Substitutions in a minibinder against an NTF2 family protein

The starting design was a 94-residue minibinder that laid two helices against its target, a nuclear transport factor 2 (NTF2) family protein from Bacteroidota. Every structure and outcome described here was computed, and none was measured.

Target sequence: MKIKSLLLGLLMLVGFQIKVQAQSEDEGIKACVNNYLDGVMQGDTARLNRAFHPTAMLRSINTNTGALQDLSVRKFVATTPAGGIQGRGGSTKLISYSYIGVSAVATVELRFGDFKYVDLLSMLKFGDNWKIVSRVFSRTDLDATVRGTAAAPSAGGAPAAPKPPVVKKSSANVKPKADDGW

Starting binder sequence: NEIIEALKARKKQLQANLKEAQEDLADYKEWLKYDELERKALEANSDSPEAKKDIAELKKFEKMHRKAIADVEGEIASAKFKIKVVSELIKLAQ

The binder's first helix supplied most of the interface. Its Glu20 and Asp24 formed salt bridges with target Arg50, Asp27 with target Lys131, and Asp35 and Glu38 with target Arg74. Among these acids, Tyr28, Glu30, Trp31 and Tyr34 covered target Asn49, the loop from His53 to Thr55, and Val73. From the second helix, Leu58 and Phe61 rested against target Arg74, with Phe61 also reaching target Ala78. Each step was compared with the baseline, the best design up to that point.

The first step, Glu36Ile in the first helix, was computed to be favorable and became the baseline. Neither side chain made steady contact with the target, although binder Trp31 gained a hydrogen bond to the backbone of target Asn49. Any benefit was presumably indirect, perhaps through a small shift in how the helix sat.

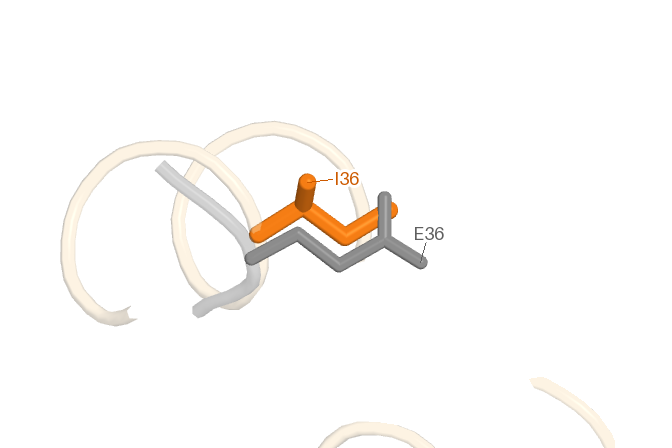
Glu36Ile, with the old side chain gray and the new one orange; target residues, blue in close-ups, are too distant to appear here. Only one of the repeated predictions is pictured each time, with dashes for its possible hydrogen bonds; the text goes by what most predictions agree on, which may be fewer bonds.

With Trp31Tyr, predicted affinity was higher, and the substitution was carried forward. Tyrosine gave up the tryptophan's packing against target Phe52 and Arg74, but stayed against Asn49, Pro54 and Val73 and hydrogen-bonded to the backbone of Phe52 as well as Asn49. A smaller ring tipped with a hydroxyl probably suited this stretch of backbone better. Nearby, binder Glu23 and Asp27 gained salt bridges to target Arg50, and Asp27 replaced Glu20 in packing against it.

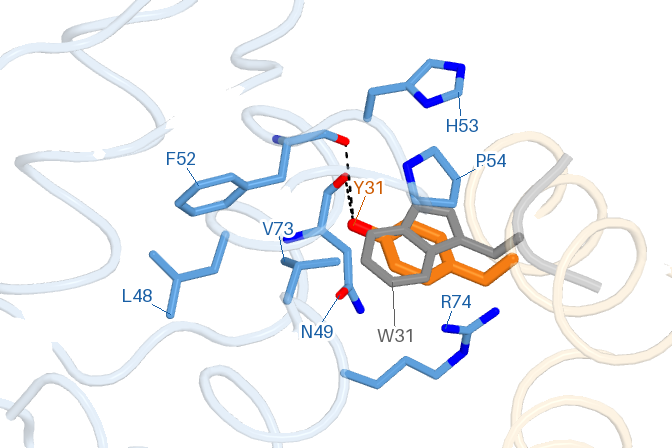
Trp31Tyr among target Leu48, Asn49, Phe52, His53, Pro54, Val73 and Arg74.

Glu50Lys, in the binder's second helix, was predicted to bind worse and was set aside. Neither residue held a target contact, yet binder Glu23 and Asp27 lost their salt bridges to target Arg50, while Glu20 and Tyr28 gained some packing. The contacts did not explain how the charge reversal acted from a distance.

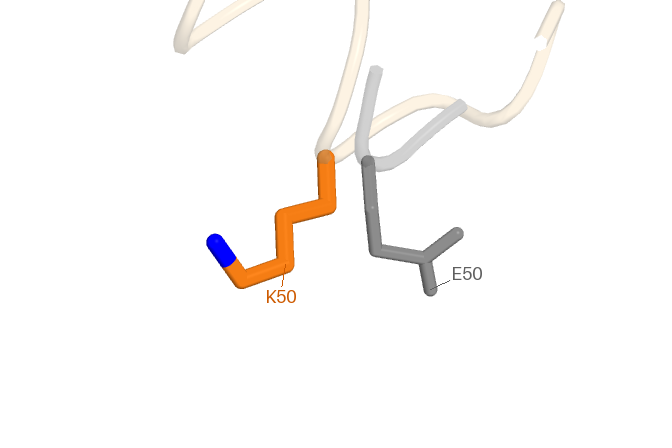
Binder substitution Glu50Lys, with no target residue near enough to draw.

Tyr31Val was predicted to destabilize the complex severely, so tyrosine stayed. The variant could not be placed reliably on the target. Valine is short and has no hydroxyl, so it probably could not fill the space beside target Pro54 and Val73 or replace the hydrogen bonds to the backbone of Asn49 and Phe52.

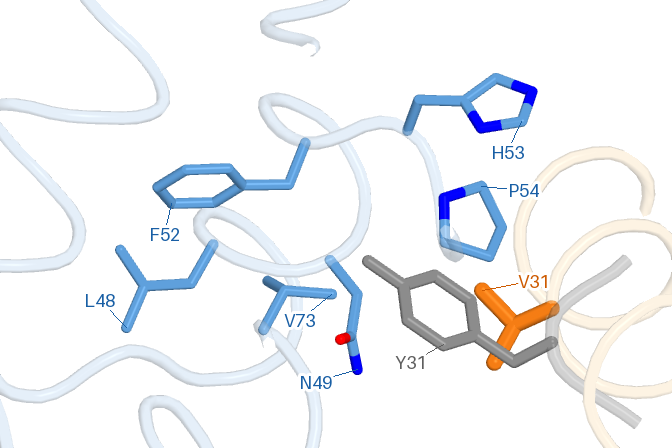
Tyr31Val with target Leu48, Asn49, Phe52, His53, Pro54 and Val73.

Predicted affinity was far lower for Asp27Lys, which was discarded. The aspartate had bridged target Arg50 and Lys131, whereas the lysine variant had no dependable bound arrangement. Putting a positive charge between these basic side chains likely turned attraction into repulsion.

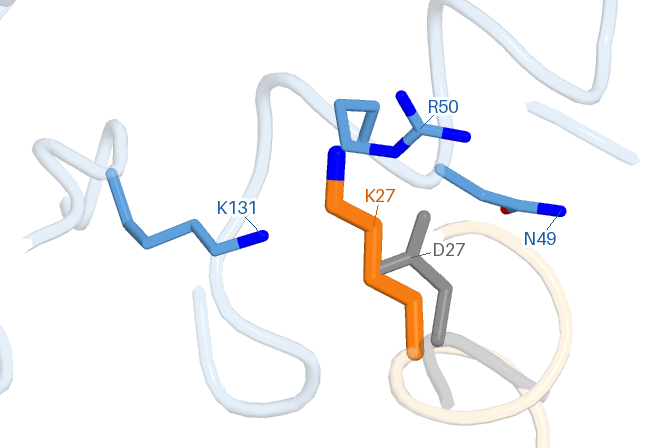
Asp27Lys laid onto the earlier design's pose, beside target Asn49, Arg50 and Lys131.

Tyr34Leu was computed to be strongly unfavorable, leaving the baseline unchanged. Tyrosine had lain against target His53, Pro54 and Thr55, and with leucine the binder's position became uncertain. Aromatic rings often stack well on proline, and a branched aliphatic side chain may have been a poor match for this loop.

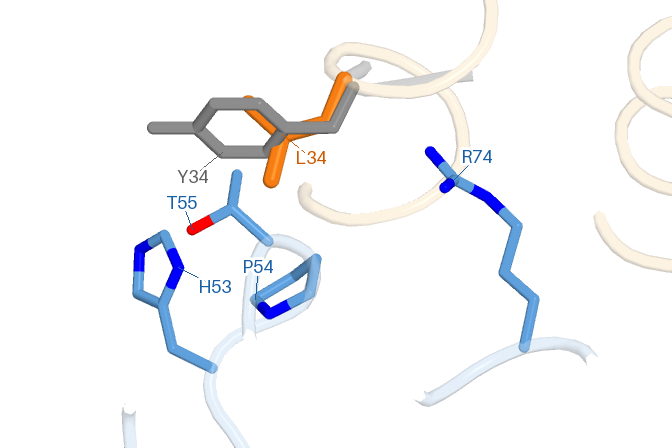
Tyr34Leu superimposed on the earlier design's pose, with target His53, Pro54, Thr55 and Arg74.

The next variant, Leu58Arg, was predicted to bind much worse and was dropped. Leucine had leaned on target Arg74 from the second helix, and no convincing complex emerged after the exchange. An arginine offers a hydrocarbon stem for packing as well as a charged tip, so the substitution plausibly traded a nonpolar contact for a meeting of like charges.

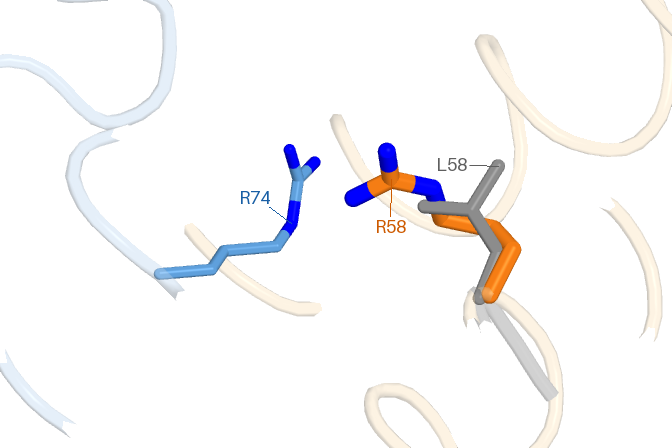
Leu58Arg placed on the earlier design's pose, next to target Arg74.

For Phe61Glu, predicted affinity was much lower, and phenylalanine was retained. In the baseline its ring lay against target Arg74 and Lys75. An acid might seem a natural partner for both, but the variant found no well-defined placement, suggesting that the ring's broad nonpolar surface mattered more than a complementary charge.

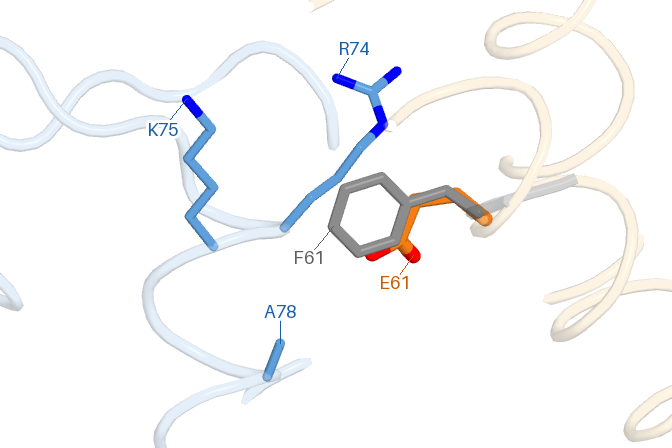
Phe61Glu laid onto the earlier design's pose, with target Arg74, Lys75 and Ala78.

Glu23Asp left predicted affinity about the same and was not adopted. The glutamate, on the first helix, had formed a salt bridge with target Arg50, which the shorter aspartate only grazed. That particular bridge therefore seemed to contribute little, perhaps because other binder acids already served the same arginine.

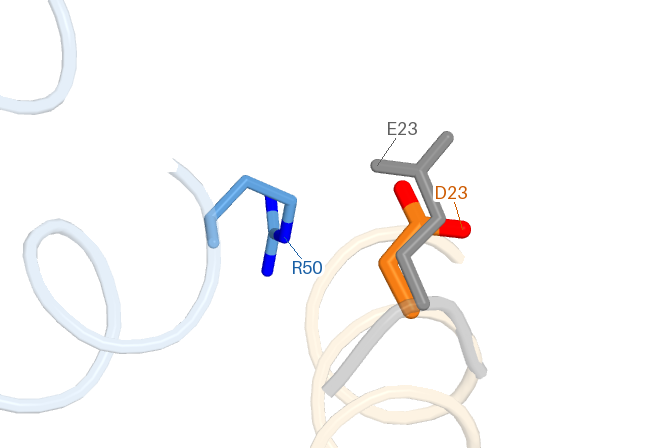
Glu23Asp beside target Arg50.

Tyr34Phe was predicted to destabilize the complex greatly and was rejected. Only the hydroxyl was removed, yet the fit against target His53, Pro54 and Thr55 gave way to an unreliable placement. Since leucine also lacked this group, both results pointed to a role for it. No hydrogen bond from Tyr34 to the target had appeared, however, so the contacts left that role unexplained.

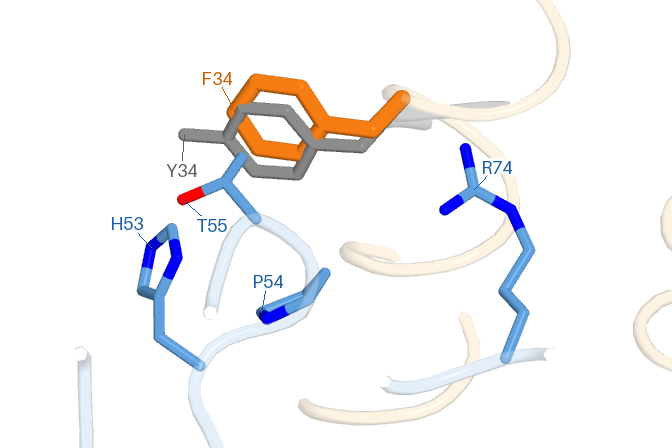
Tyr34Phe with target His53, Pro54, Thr55 and Arg74.

Asp27Pro was computed to be highly unfavorable, and the aspartate remained. Proline touched target Asn49 but lost the salt bridges to Arg50 and Lys131. Binder Glu23 also lost its bridge and Tyr31 its hydrogen bonds to the target backbone, although Tyr28 and Tyr31 made new ones to Asn49. Besides removing a charge, proline tends to distort a helix, which may have unsettled its neighbors.

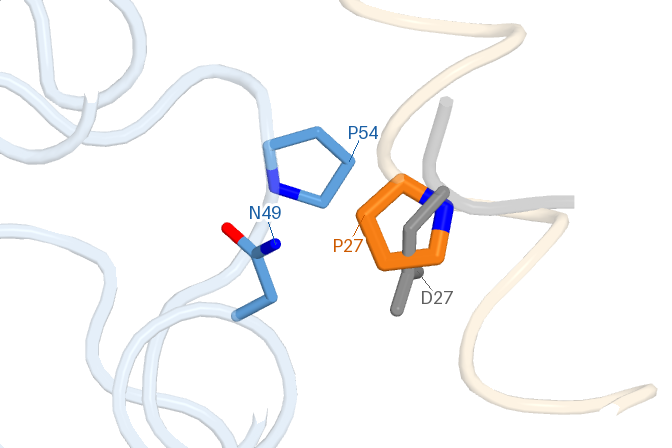
Asp27Pro with target Asn49 and Pro54, the old binder laid onto the new pose.

A binder carrying Phe61Asp was predicted to bind far worse and was not kept. As with glutamate, no trustworthy bound structure remained once the ring against target Arg74 and Lys75 was gone. Acids of either length fared badly, consistent with a need for bulk and nonpolar packing here.

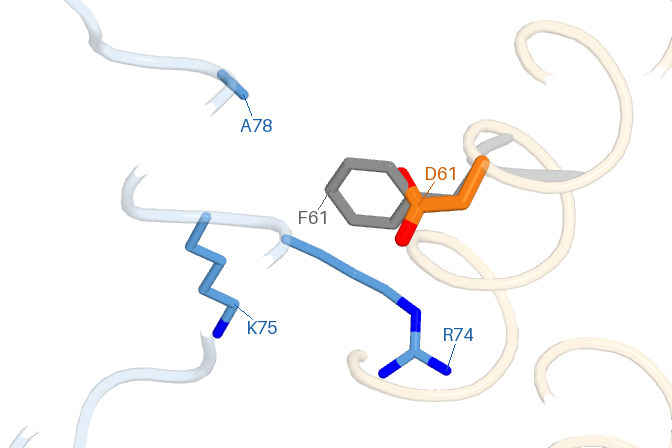
Phe61Asp superimposed on the earlier design's pose, with target Arg74, Lys75 and Ala78.

With Glu23Asn, predicted affinity was far lower, and the baseline stood. Asparagine made no lasting target contact, and binder Asp27 lost both its packing and its salt bridge with target Arg50, while Glu20 moved against that arginine. Because aspartate had given up the bridge from position 23 at no clear cost, the disruption at Asp27 was the likelier cause.

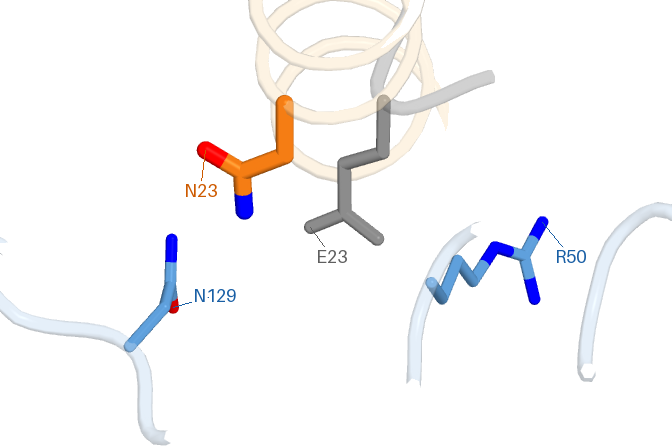
Glu23Asn with target Arg50 and Asn129.

Tyr28Trp was computed to be unfavorable and was left out. The tyrosine, on the first helix, had only brushed target Ala46 and Asn49. Tryptophan settled against Asn49, but binder Tyr31 lost its hydrogen bonds to the backbone of target Asn49 and Phe52. The larger ring apparently gained its own contact at the expense of a neighbor's more valuable ones.

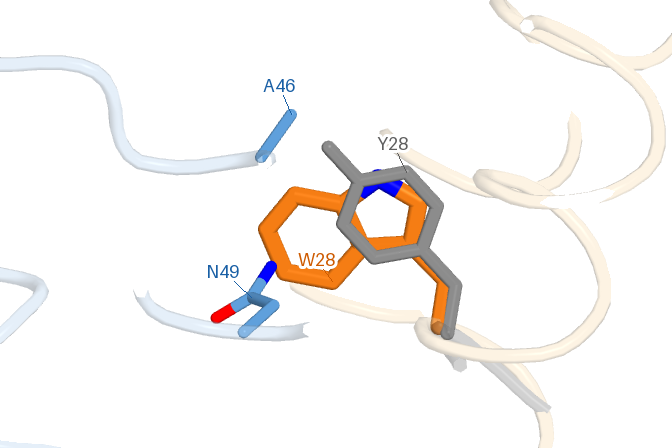
Tyr28Trp near target Ala46 and Asn49.

Glu23Leu was predicted to stabilize the complex and entered the baseline. The salt bridge to target Arg50 was replaced by packing against the same residue, and binder Asp27 kept its contacts. Leucine probably covered the arginine's hydrocarbon stem, as the shorter, polar aspartate and asparagine could not, while neighboring acids continued to satisfy its charge.

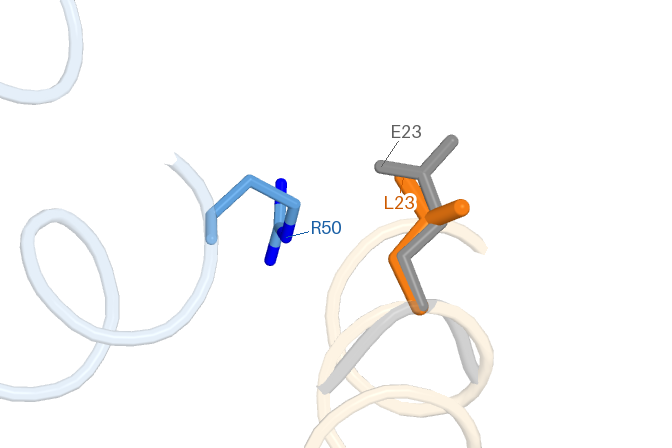
Glu23Leu beside target Arg50.

Asp47Asn, in a binder loop, was computed to be roughly neutral and was not carried forward. Neither residue engaged the target steadily. Binder Phe61 lost its contact with target Ala78, apparently with little consequence.

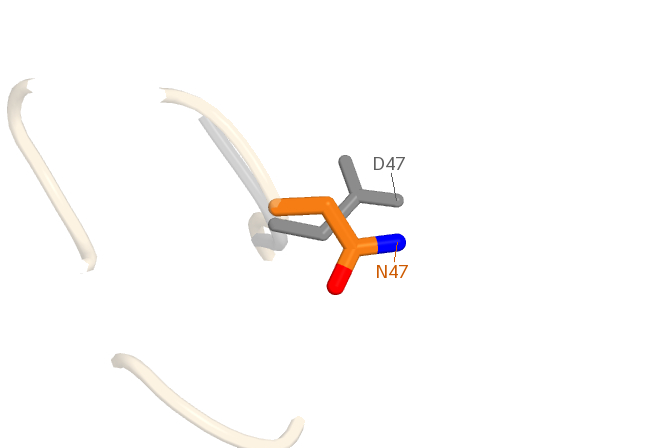
Asp47Asn, with no target residue close enough to be shown.

The best design overall was Glu23Leu/Trp31Tyr/Glu36Ile, which was predicted to bind far better than the starting design and had a confidently modelled interface.

Final binder sequence: NEIIEALKARKKQLQANLKEAQLDLADYKEYLKYDILERKALEANSDSPEAKKDIAELKKFEKMHRKAIADVEGEIASAKFKIKVVSELIKLAQ

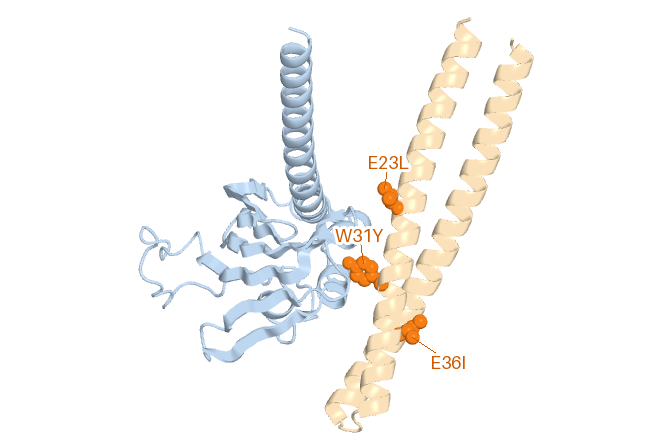
The whole final complex, with the target pale blue, the binder pale orange and the side chains of Glu23Leu/Trp31Tyr/Glu36Ile as orange spheres.

Against this target, the predictions favored a tyrosine center flanked by acidic and nonpolar side chains. Binder Tyr31 packed against target Asn49 and Pro54 and hydrogen-bonded to the backbone of Asn49 and Phe52, while Tyr34, assisted by Glu30, covered the loop around Pro54. On one flank, target Arg50 was met by binder Glu20, Asp24 and Asp27, the last also bridging to target Lys131, with Leu23 adding nonpolar packing. On the other, target Arg74 was met by binder Asp35 and Glu38 and by the nonpolar Leu58 and Phe61, while Glu57 paired with target Lys75. Each arginine thus had both acids for its charge and a hydrophobic surface to lie against. Binder Ile36 was favored without any steady contact of its own.

The predictions argued against valine at binder position 31, leucine or even phenylalanine at 34, lysine or proline at 27, arginine at 58 and acids at 61. They also disfavored substitutions that disturbed other residues' contacts, as asparagine at 23, tryptophan at 28 and lysine at 50 did. The favored binder kept both central tyrosines seated and added packing around the target's arginines while leaving their charges paired.